# Reading a Helix-Turn-Helix Surface Through a Nanobody Interface

The surface covered here belongs to a sigma factor-like helix-turn-helix protein from Shouchella clausii, a fold that typically binds DNA. It mixes several kinds of chemistry: acidic E4 and E16, oily L19 and M20, small A23, basic R24 and aromatic Y34. The binder is a nanobody of 116 residues that reaches this surface with all three of its variable loops (CDRs). Residues are numbered sequentially along each chain. Every structure and every verdict on binding below is computed, and nothing has been measured.

Target sequence: MRIEDALSVLTENEKEIFLMHYARNLSLGQIAKYRNVKKTSVQNQLERAKRKIREQTSCSLFAFAG

Starting binder sequence: EVKLVESGGGLVQPGGSLRLSCAASGSISRLFHMGWYRQTPGKQRDLVADINISGRTLYGDSVKGRFTISRDNTKNTVYLQMNSLKPEDTAVYYCYGMLYTGVQYWGQGTQVTVSS

In the starting model, binder residue H33 hydrogen-bonds to target E16 and packs against E16, M20 and Y34. D50 forms a salt bridge with R24. N52 hydrogen-bonds to E16 and Y34, while F32 rests on E16 and L19. This is the first working design.

## 1. H33->F + T101->I + G102->I

H33 (CDR1) bonds to target E16 and packs on E16, M20 and Y34. In CDR3, T101 packs on E4, and G102 lies loosely near L19 and A23. If you make these three substitutions in this binder, predicted binding to the target goes down. The model no longer settles on a reliable bound arrangement, so the new contacts cannot be read. One plausible factor is that phenylalanine cannot hydrogen-bond to E16 through its side chain.

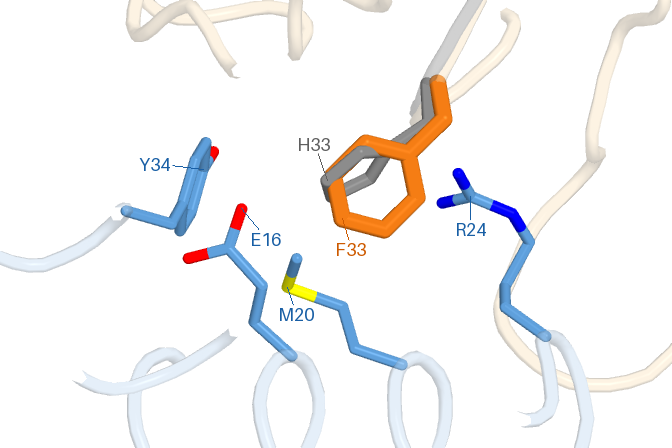
H33->F near target E16, M20, R24 and Y34, with the old side chain gray, the new one orange and the target blue. Here and below, any dashes link polar atoms that lie close in one sampled model; some don't hold up in repeat predictions, and the text doesn't count them.

## 2. H33->S + Q104->H

H33 makes the contacts just described, and Q104 (CDR3) hydrogen-bonds to the backbone of target A23. Predicted affinity for the target after H33->S + Q104->H is reduced, again without a dependable pose. Serine is polar but small, so it probably gives up much of the packing on M20 and Y34. The share owed to Q104->H is unknown.

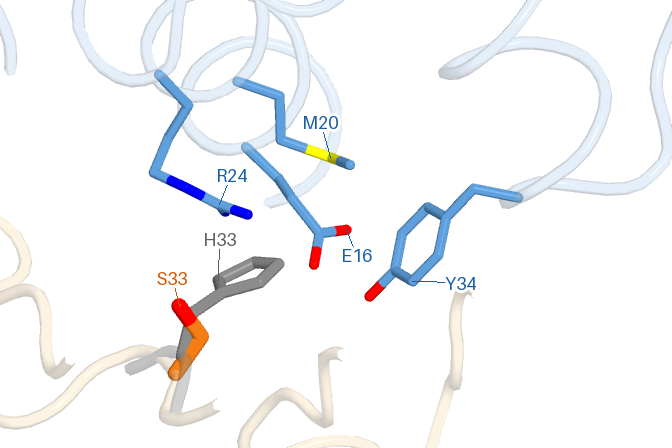
H33->S near target E16, M20, R24 and Y34.

## 3. N52->K + G102->R

N52 (CDR2) hydrogen-bonds to target E16 and Y34 and packs on Y34; G102 sits lightly by L19 and A23. The pair yields a binder that, compared with the working design, is predicted to grip the target less firmly. No trustworthy interface emerges. Lysine's positive charge should suit E16, so charge alone does not explain the loss; perhaps the two longer side chains fit poorly.

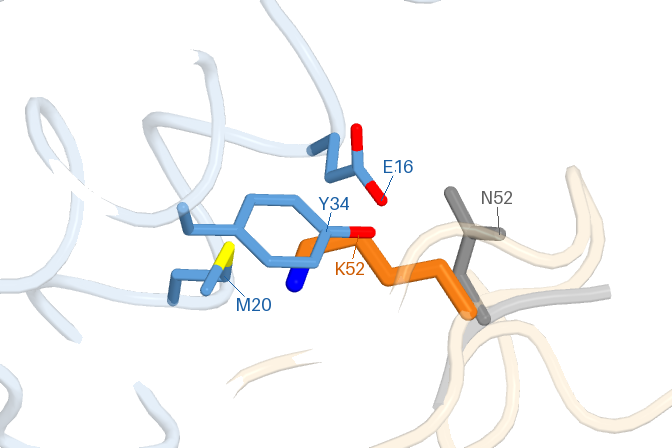
N52->K near target E16, M20 and Y34.

## 4. D50->G + N52->F + R56->K

All three positions are in CDR2. D50 forms a salt bridge with target R24, N52 bonds to E16 and Y34, and R56 packs on Y34. The short version for this candidate: likely worse binding, with the bound pose left uncertain. Glycine has no charge to offer R24, and phenylalanine has no polar group for E16, so either change could contribute.

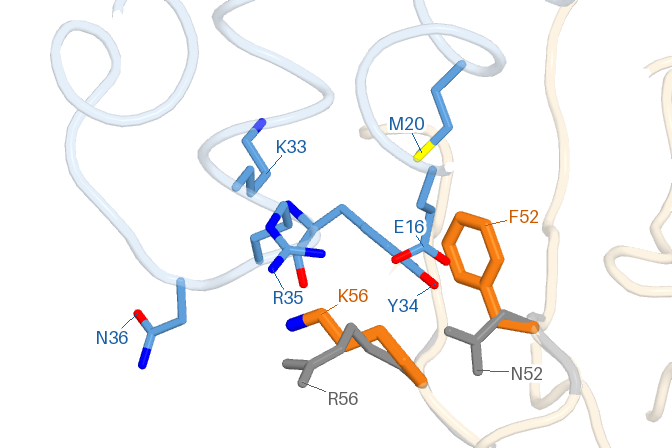
N52->F and R56->K near target E16, M20, K33, Y34, R35 and N36.

## 5. D50->P + Y96->F

D50 pairs with target R24, and Y96 (CDR3) both hydrogen-bonds to R24 and packs on it. Together the substitutions are predicted to reduce affinity for the target, and the model finds no convincing placement. Both remove polar chemistry facing the same arginine: proline lacks the acid, and phenylalanine lacks tyrosine's hydroxyl. That is the likely reason, though the two effects are not separated.

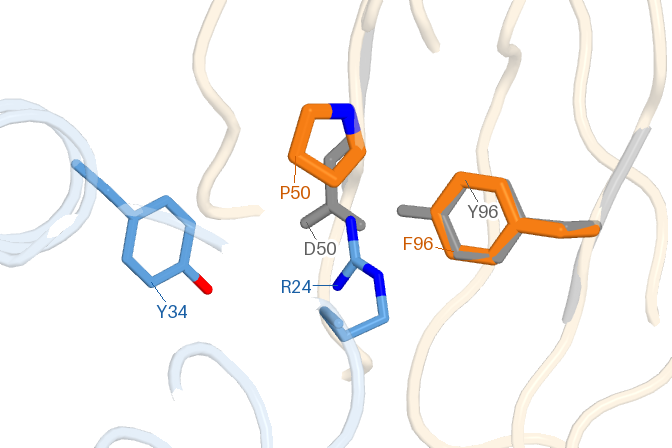
D50->P and Y96->F near target R24 and Y34.

## 6. F32->H + L58->R + T101->N

F32 (CDR1) packs on target E16 and L19, L58 (CDR2) packs on Y34, and T101 packs on E4. Of the two, the working design and this candidate, the predicted better binder is the working design. The candidate's interface is not resolved with confidence. Replacing two oily side chains with more polar ones may weaken packing, but three changes at once leave the cause open.

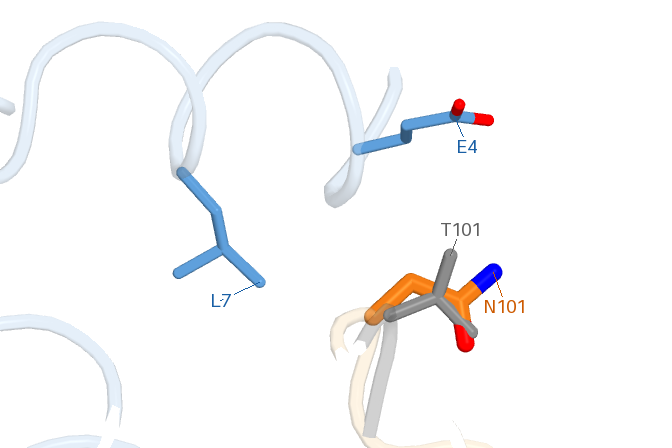
T101->N near target E4 and L7.

## 7. H33->Q + N52->Y + Y100->F

H33 and N52 both bond to target E16 and pack on Y34, while Y100 (CDR3) lies loosely near L7, E12, K15 and L19. If you make this set of substitutions, binding is predicted to go down, and the pose becomes unreliable. Glutamine can still hydrogen-bond but lacks histidine's aromatic ring, which may matter beside Y34.

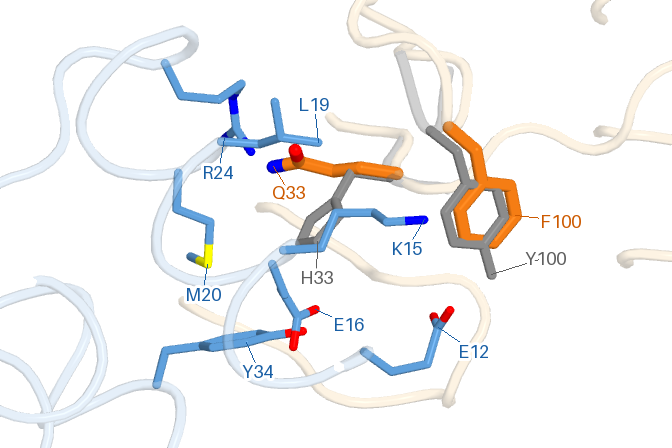
H33->Q and Y100->F near target E12, K15, E16, L19, M20, R24 and Y34.

## 8. Y96->F + T101->S + G102->K

Y96 bonds to and packs on target R24, T101 packs on E4, and G102 lies near L19 and A23. Affinity after these substitutions is predicted to be reduced, with no firm model of the complex. Losing the tyrosine hydroxyl that can serve R24 is a reasonable suspect, but the data do not isolate it.

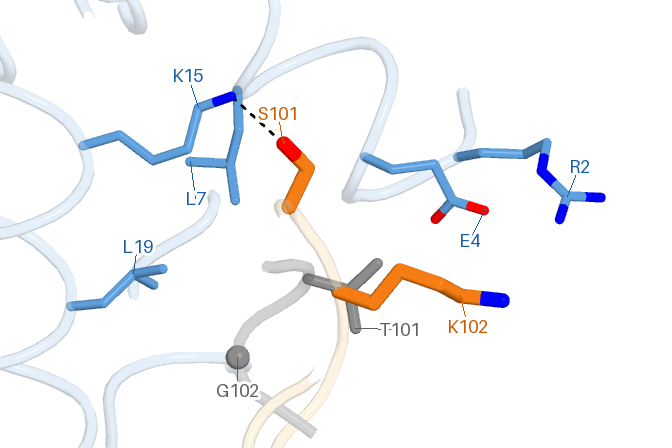
T101->S and G102->K near target R2, E4, L7, K15 and L19.

## 9. G102->A

This candidate changes a single residue. G102 has only a light touch on target L19 and A23. G102->A yields a binder predicted to grip the target less firmly than the working design, and its pose is not dependable. Because nothing else changes, the loss belongs to this position. Alanine adds just one methyl group, so the loop may need glycine's small size or flexibility.

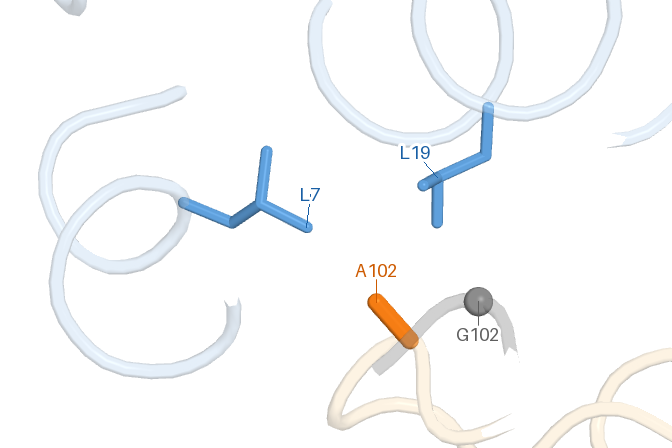
G102->A near target L7 and L19.

## 10. H33->Y + N52->R

H33 and N52 share target E16 and Y34, as before. The short version for H33->Y + N52->R: likely worse binding, without a settled pose. Tyrosine is aromatic and polar, and arginine is positively charged, so neither lacks chemistry for E16. Both are larger than the residues they replace, and a poor fit is the more natural guess.

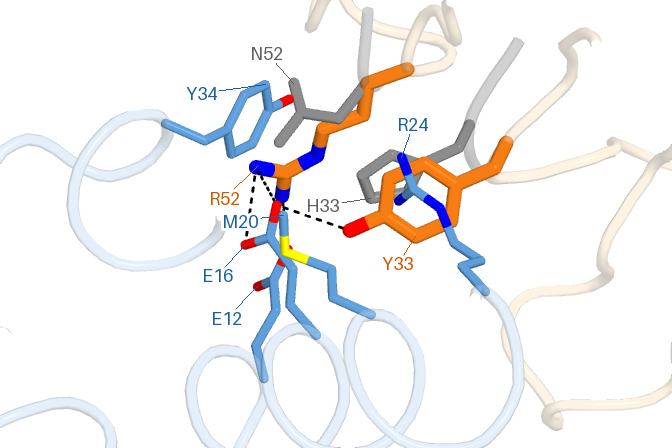
H33->Y and N52->R near target E12, E16, M20, R24 and Y34.

## 11. S54->G

S54 (CDR2) has no steady contact with the target. The substitution is predicted to be neutral with respect to affinity, so the working design stays as it is. G54 also makes no steady contact, which fits the result. Elsewhere, H33 gains a hydrogen bond to target R24, but this brings no predicted advantage.

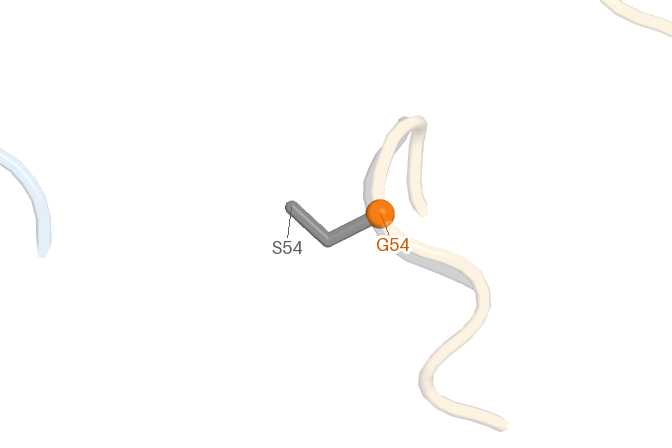
S54->G, with no target residue close enough to be drawn.

## 12. F32->W + I53->D + T101->S

F32 packs on target E16 and L19, I53 (CDR2) has no steady contact, and T101 packs on E4. Of the working design and this candidate, the predicted better binder is the candidate, and it becomes the working design. W32 now packs on E12, K15 and E16, while S101 keeps its place on E4 and D53 still touches nothing steadily. Y37 also hydrogen-bonds to the backbone of R24, L47 packs on L26, and L58 reaches Q30. Tryptophan's larger aromatic surface may help, but the three substitutions share the credit.

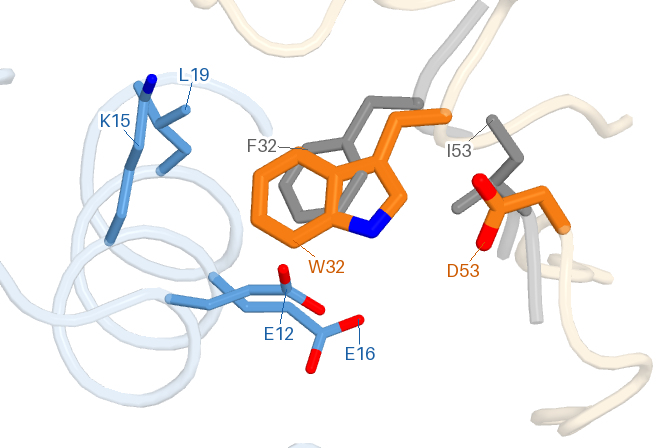
F32->W and I53->D near target E12, K15, E16 and L19.

## 13. H33->R + R56->E

H33 still bonds to target E16 and packs on E16, M20 and Y34. R56 packs on Y34 and hydrogen-bonds to its backbone. If you make both substitutions, predicted binding goes down by a large margin, and the pose is lost. R33 could attract E16, so opposite charge evidently does not replace what histidine supplies; the contacts cannot say more.

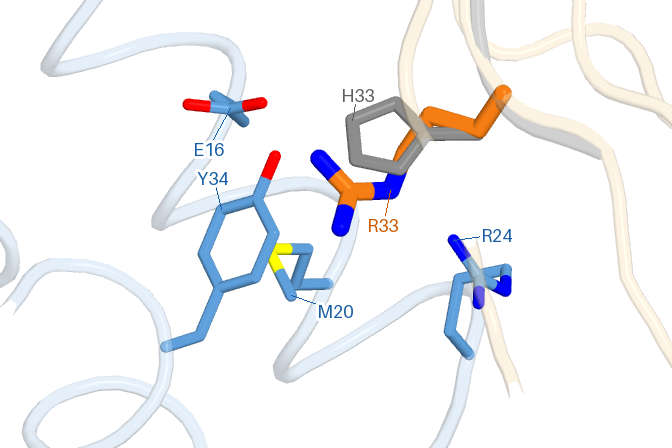
H33->R near target E16, M20, R24 and Y34.

## 14. T57->I

T57 (CDR2) only grazes target Y34. Affinity for the target after T57->I is predicted to be improved, and the substitution is carried forward. I57 still only grazes Y34, so the contacts do not explain the gain. Isoleucine is more oily than threonine, which may suit a spot beside an aromatic ring.

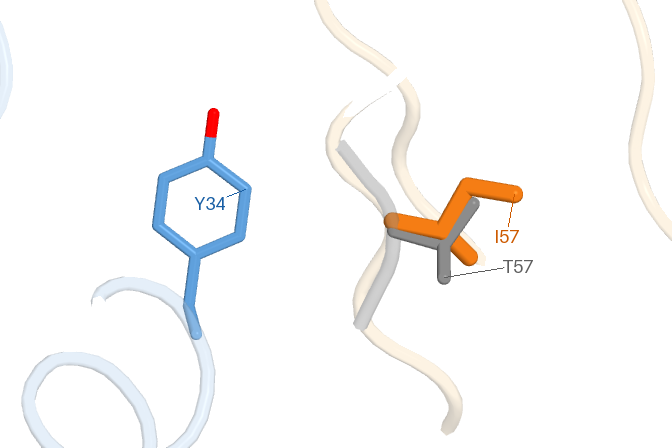
T57->I near target Y34.

## 15. N52->T + R56->L

N52 hydrogen-bonds to target E16 and Y34, and R56 packs on Y34. The pair yields a binder predicted to grip the target far less firmly than the working design, with no credible pose. Threonine is shorter than asparagine and may not reach both partners, while leucine lacks arginine's charge and polarity. Which loss weighs more is unresolved.

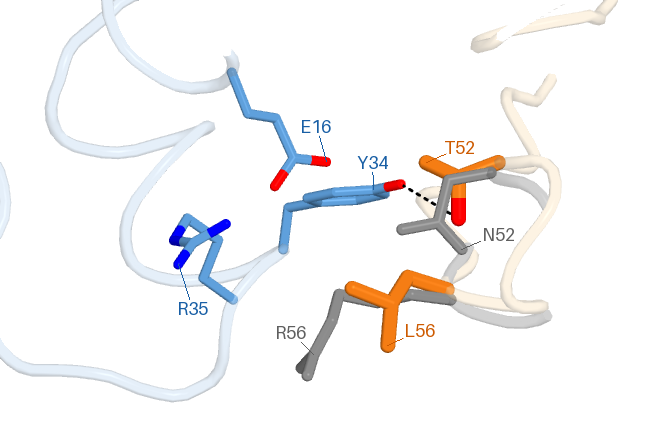
N52->T and R56->L near target E16, Y34 and R35.

## 16. Y96->D + Y100->R

Y96 hydrogen-bonds to target R24 and packs on it; Y100 bonds to K15 through its own backbone. The short version for Y96->D + Y100->R: likely better binding, and the candidate becomes the working design. D96 forms a salt bridge with R24, and R100 forms one with E12. M98 packs on R24, and Q104 packs on A23. Each new charge meets its opposite, a likely reason for the gain, though the two are not tested apart.

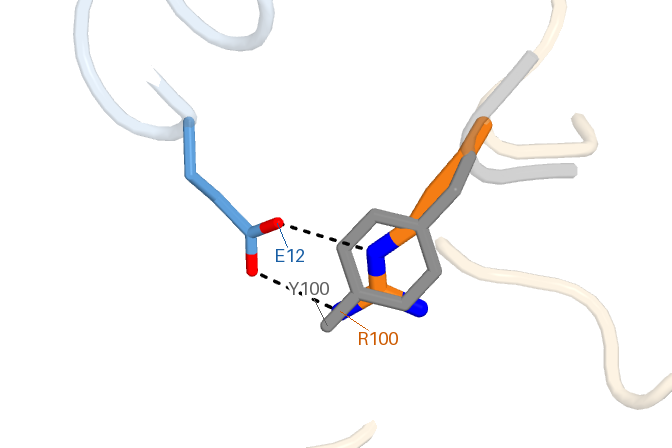
Y100->R near target E12.

## 17. H33->W + M34->K + M98->Y

H33 keeps its contacts with target E16, M20 and Y34. M34 (CDR1) lightly touches R24, and M98 (CDR3) packs on L19 and R24. Together these substitutions are predicted to reduce affinity for the target greatly, and no sound pose remains. K34 would bring positive charge near the positive R24, a plausible source of repulsion, but the bulkier W33 and Y98 may also contribute.

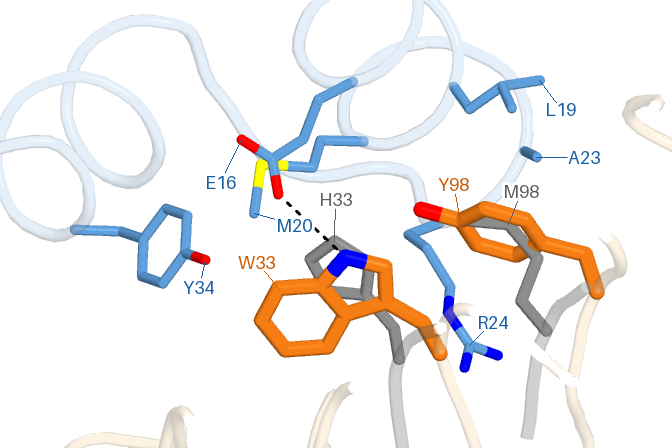
H33->W and M98->Y near target E16, L19, M20, A23, R24 and Y34.

## 18. L31->F + V103->A

L31 (CDR1) has no steady contact with the target, and V103 (CDR3) only brushes E4. Of the working design and this candidate, the predicted better binder is the candidate, which is carried forward. F31 still makes no steady contact, and A103 loses the slight one. H33 now also packs on R24, and R100 regains a backbone hydrogen bond to K15. The cause is probably indirect, and neither substitution can be singled out.

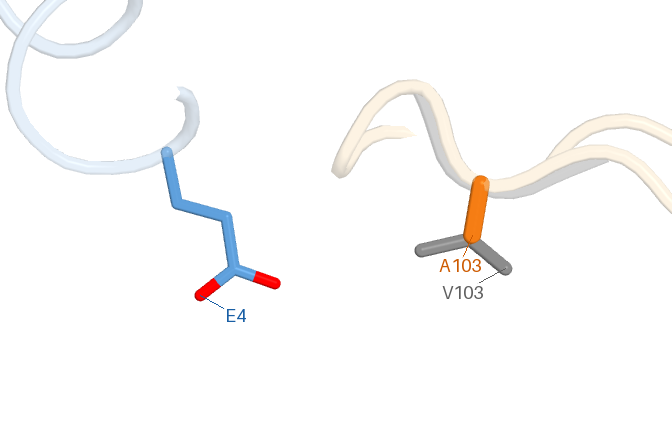
V103->A near target E4.

## The final design

The last candidate is the best of the series, and it is predicted to bind far better than the starting design.

Final binder sequence: EVKLVESGGGLVQPGGSLRLSCAASGSISRFWHMGWYRQTPGKQRDLVADINDSGRILYGDSVKGRFTISRDNTKNTVYLQMNSLKPEDTAVYYCDGMLRSGAQYWGQGTQVTVSS

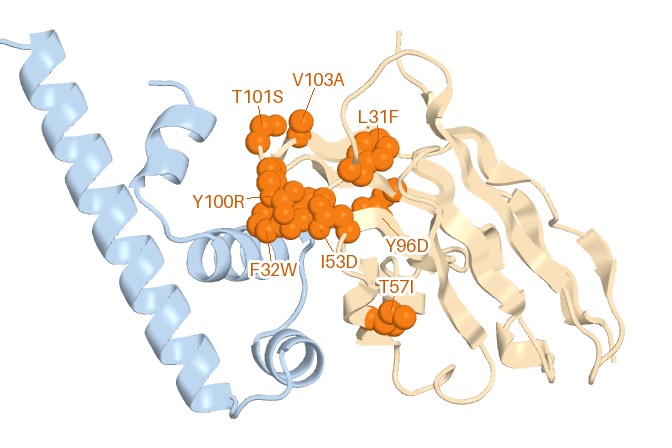
The whole final complex, with the target pale blue, the binder pale orange and the side chains that differ from the start shown as orange spheres.

## What this target wants from a binder

The predictions favor a polar, aromatic centre. H33 bonds to target E16 and packs on E16, M20, R24 and Y34. Every replacement tried (F, S, Q, Y, R and W) ranks worse, though always alongside other changes. N52, which bonds to E16 and Y34, shows the same pattern with K, F, Y, R and T. Both are best left alone.

Around target R24, they favor acids. D50 and D96 each form a salt bridge with it; candidates with G or P at 50, or F at 96, rank worse. Opposite charges also pair at the edges, R100 with E12 and the never-altered D61 with K33. Charge matching is not enough by itself, as H33->R suggests.

A broad aromatic at position 32 suits E12, K15 and E16, while M98 and L58 supply packing on L19, R24, Q30 and Y34. R56 is worth keeping against Y34, since K, E and L all appear in weaker candidates. G102 deserves the most caution: even alanine, tested alone, is predicted to cost binding. Finally, T57->I and L31->F + V103->A show that predicted gains can come from positions with little or no direct contact, for reasons the model leaves unclear.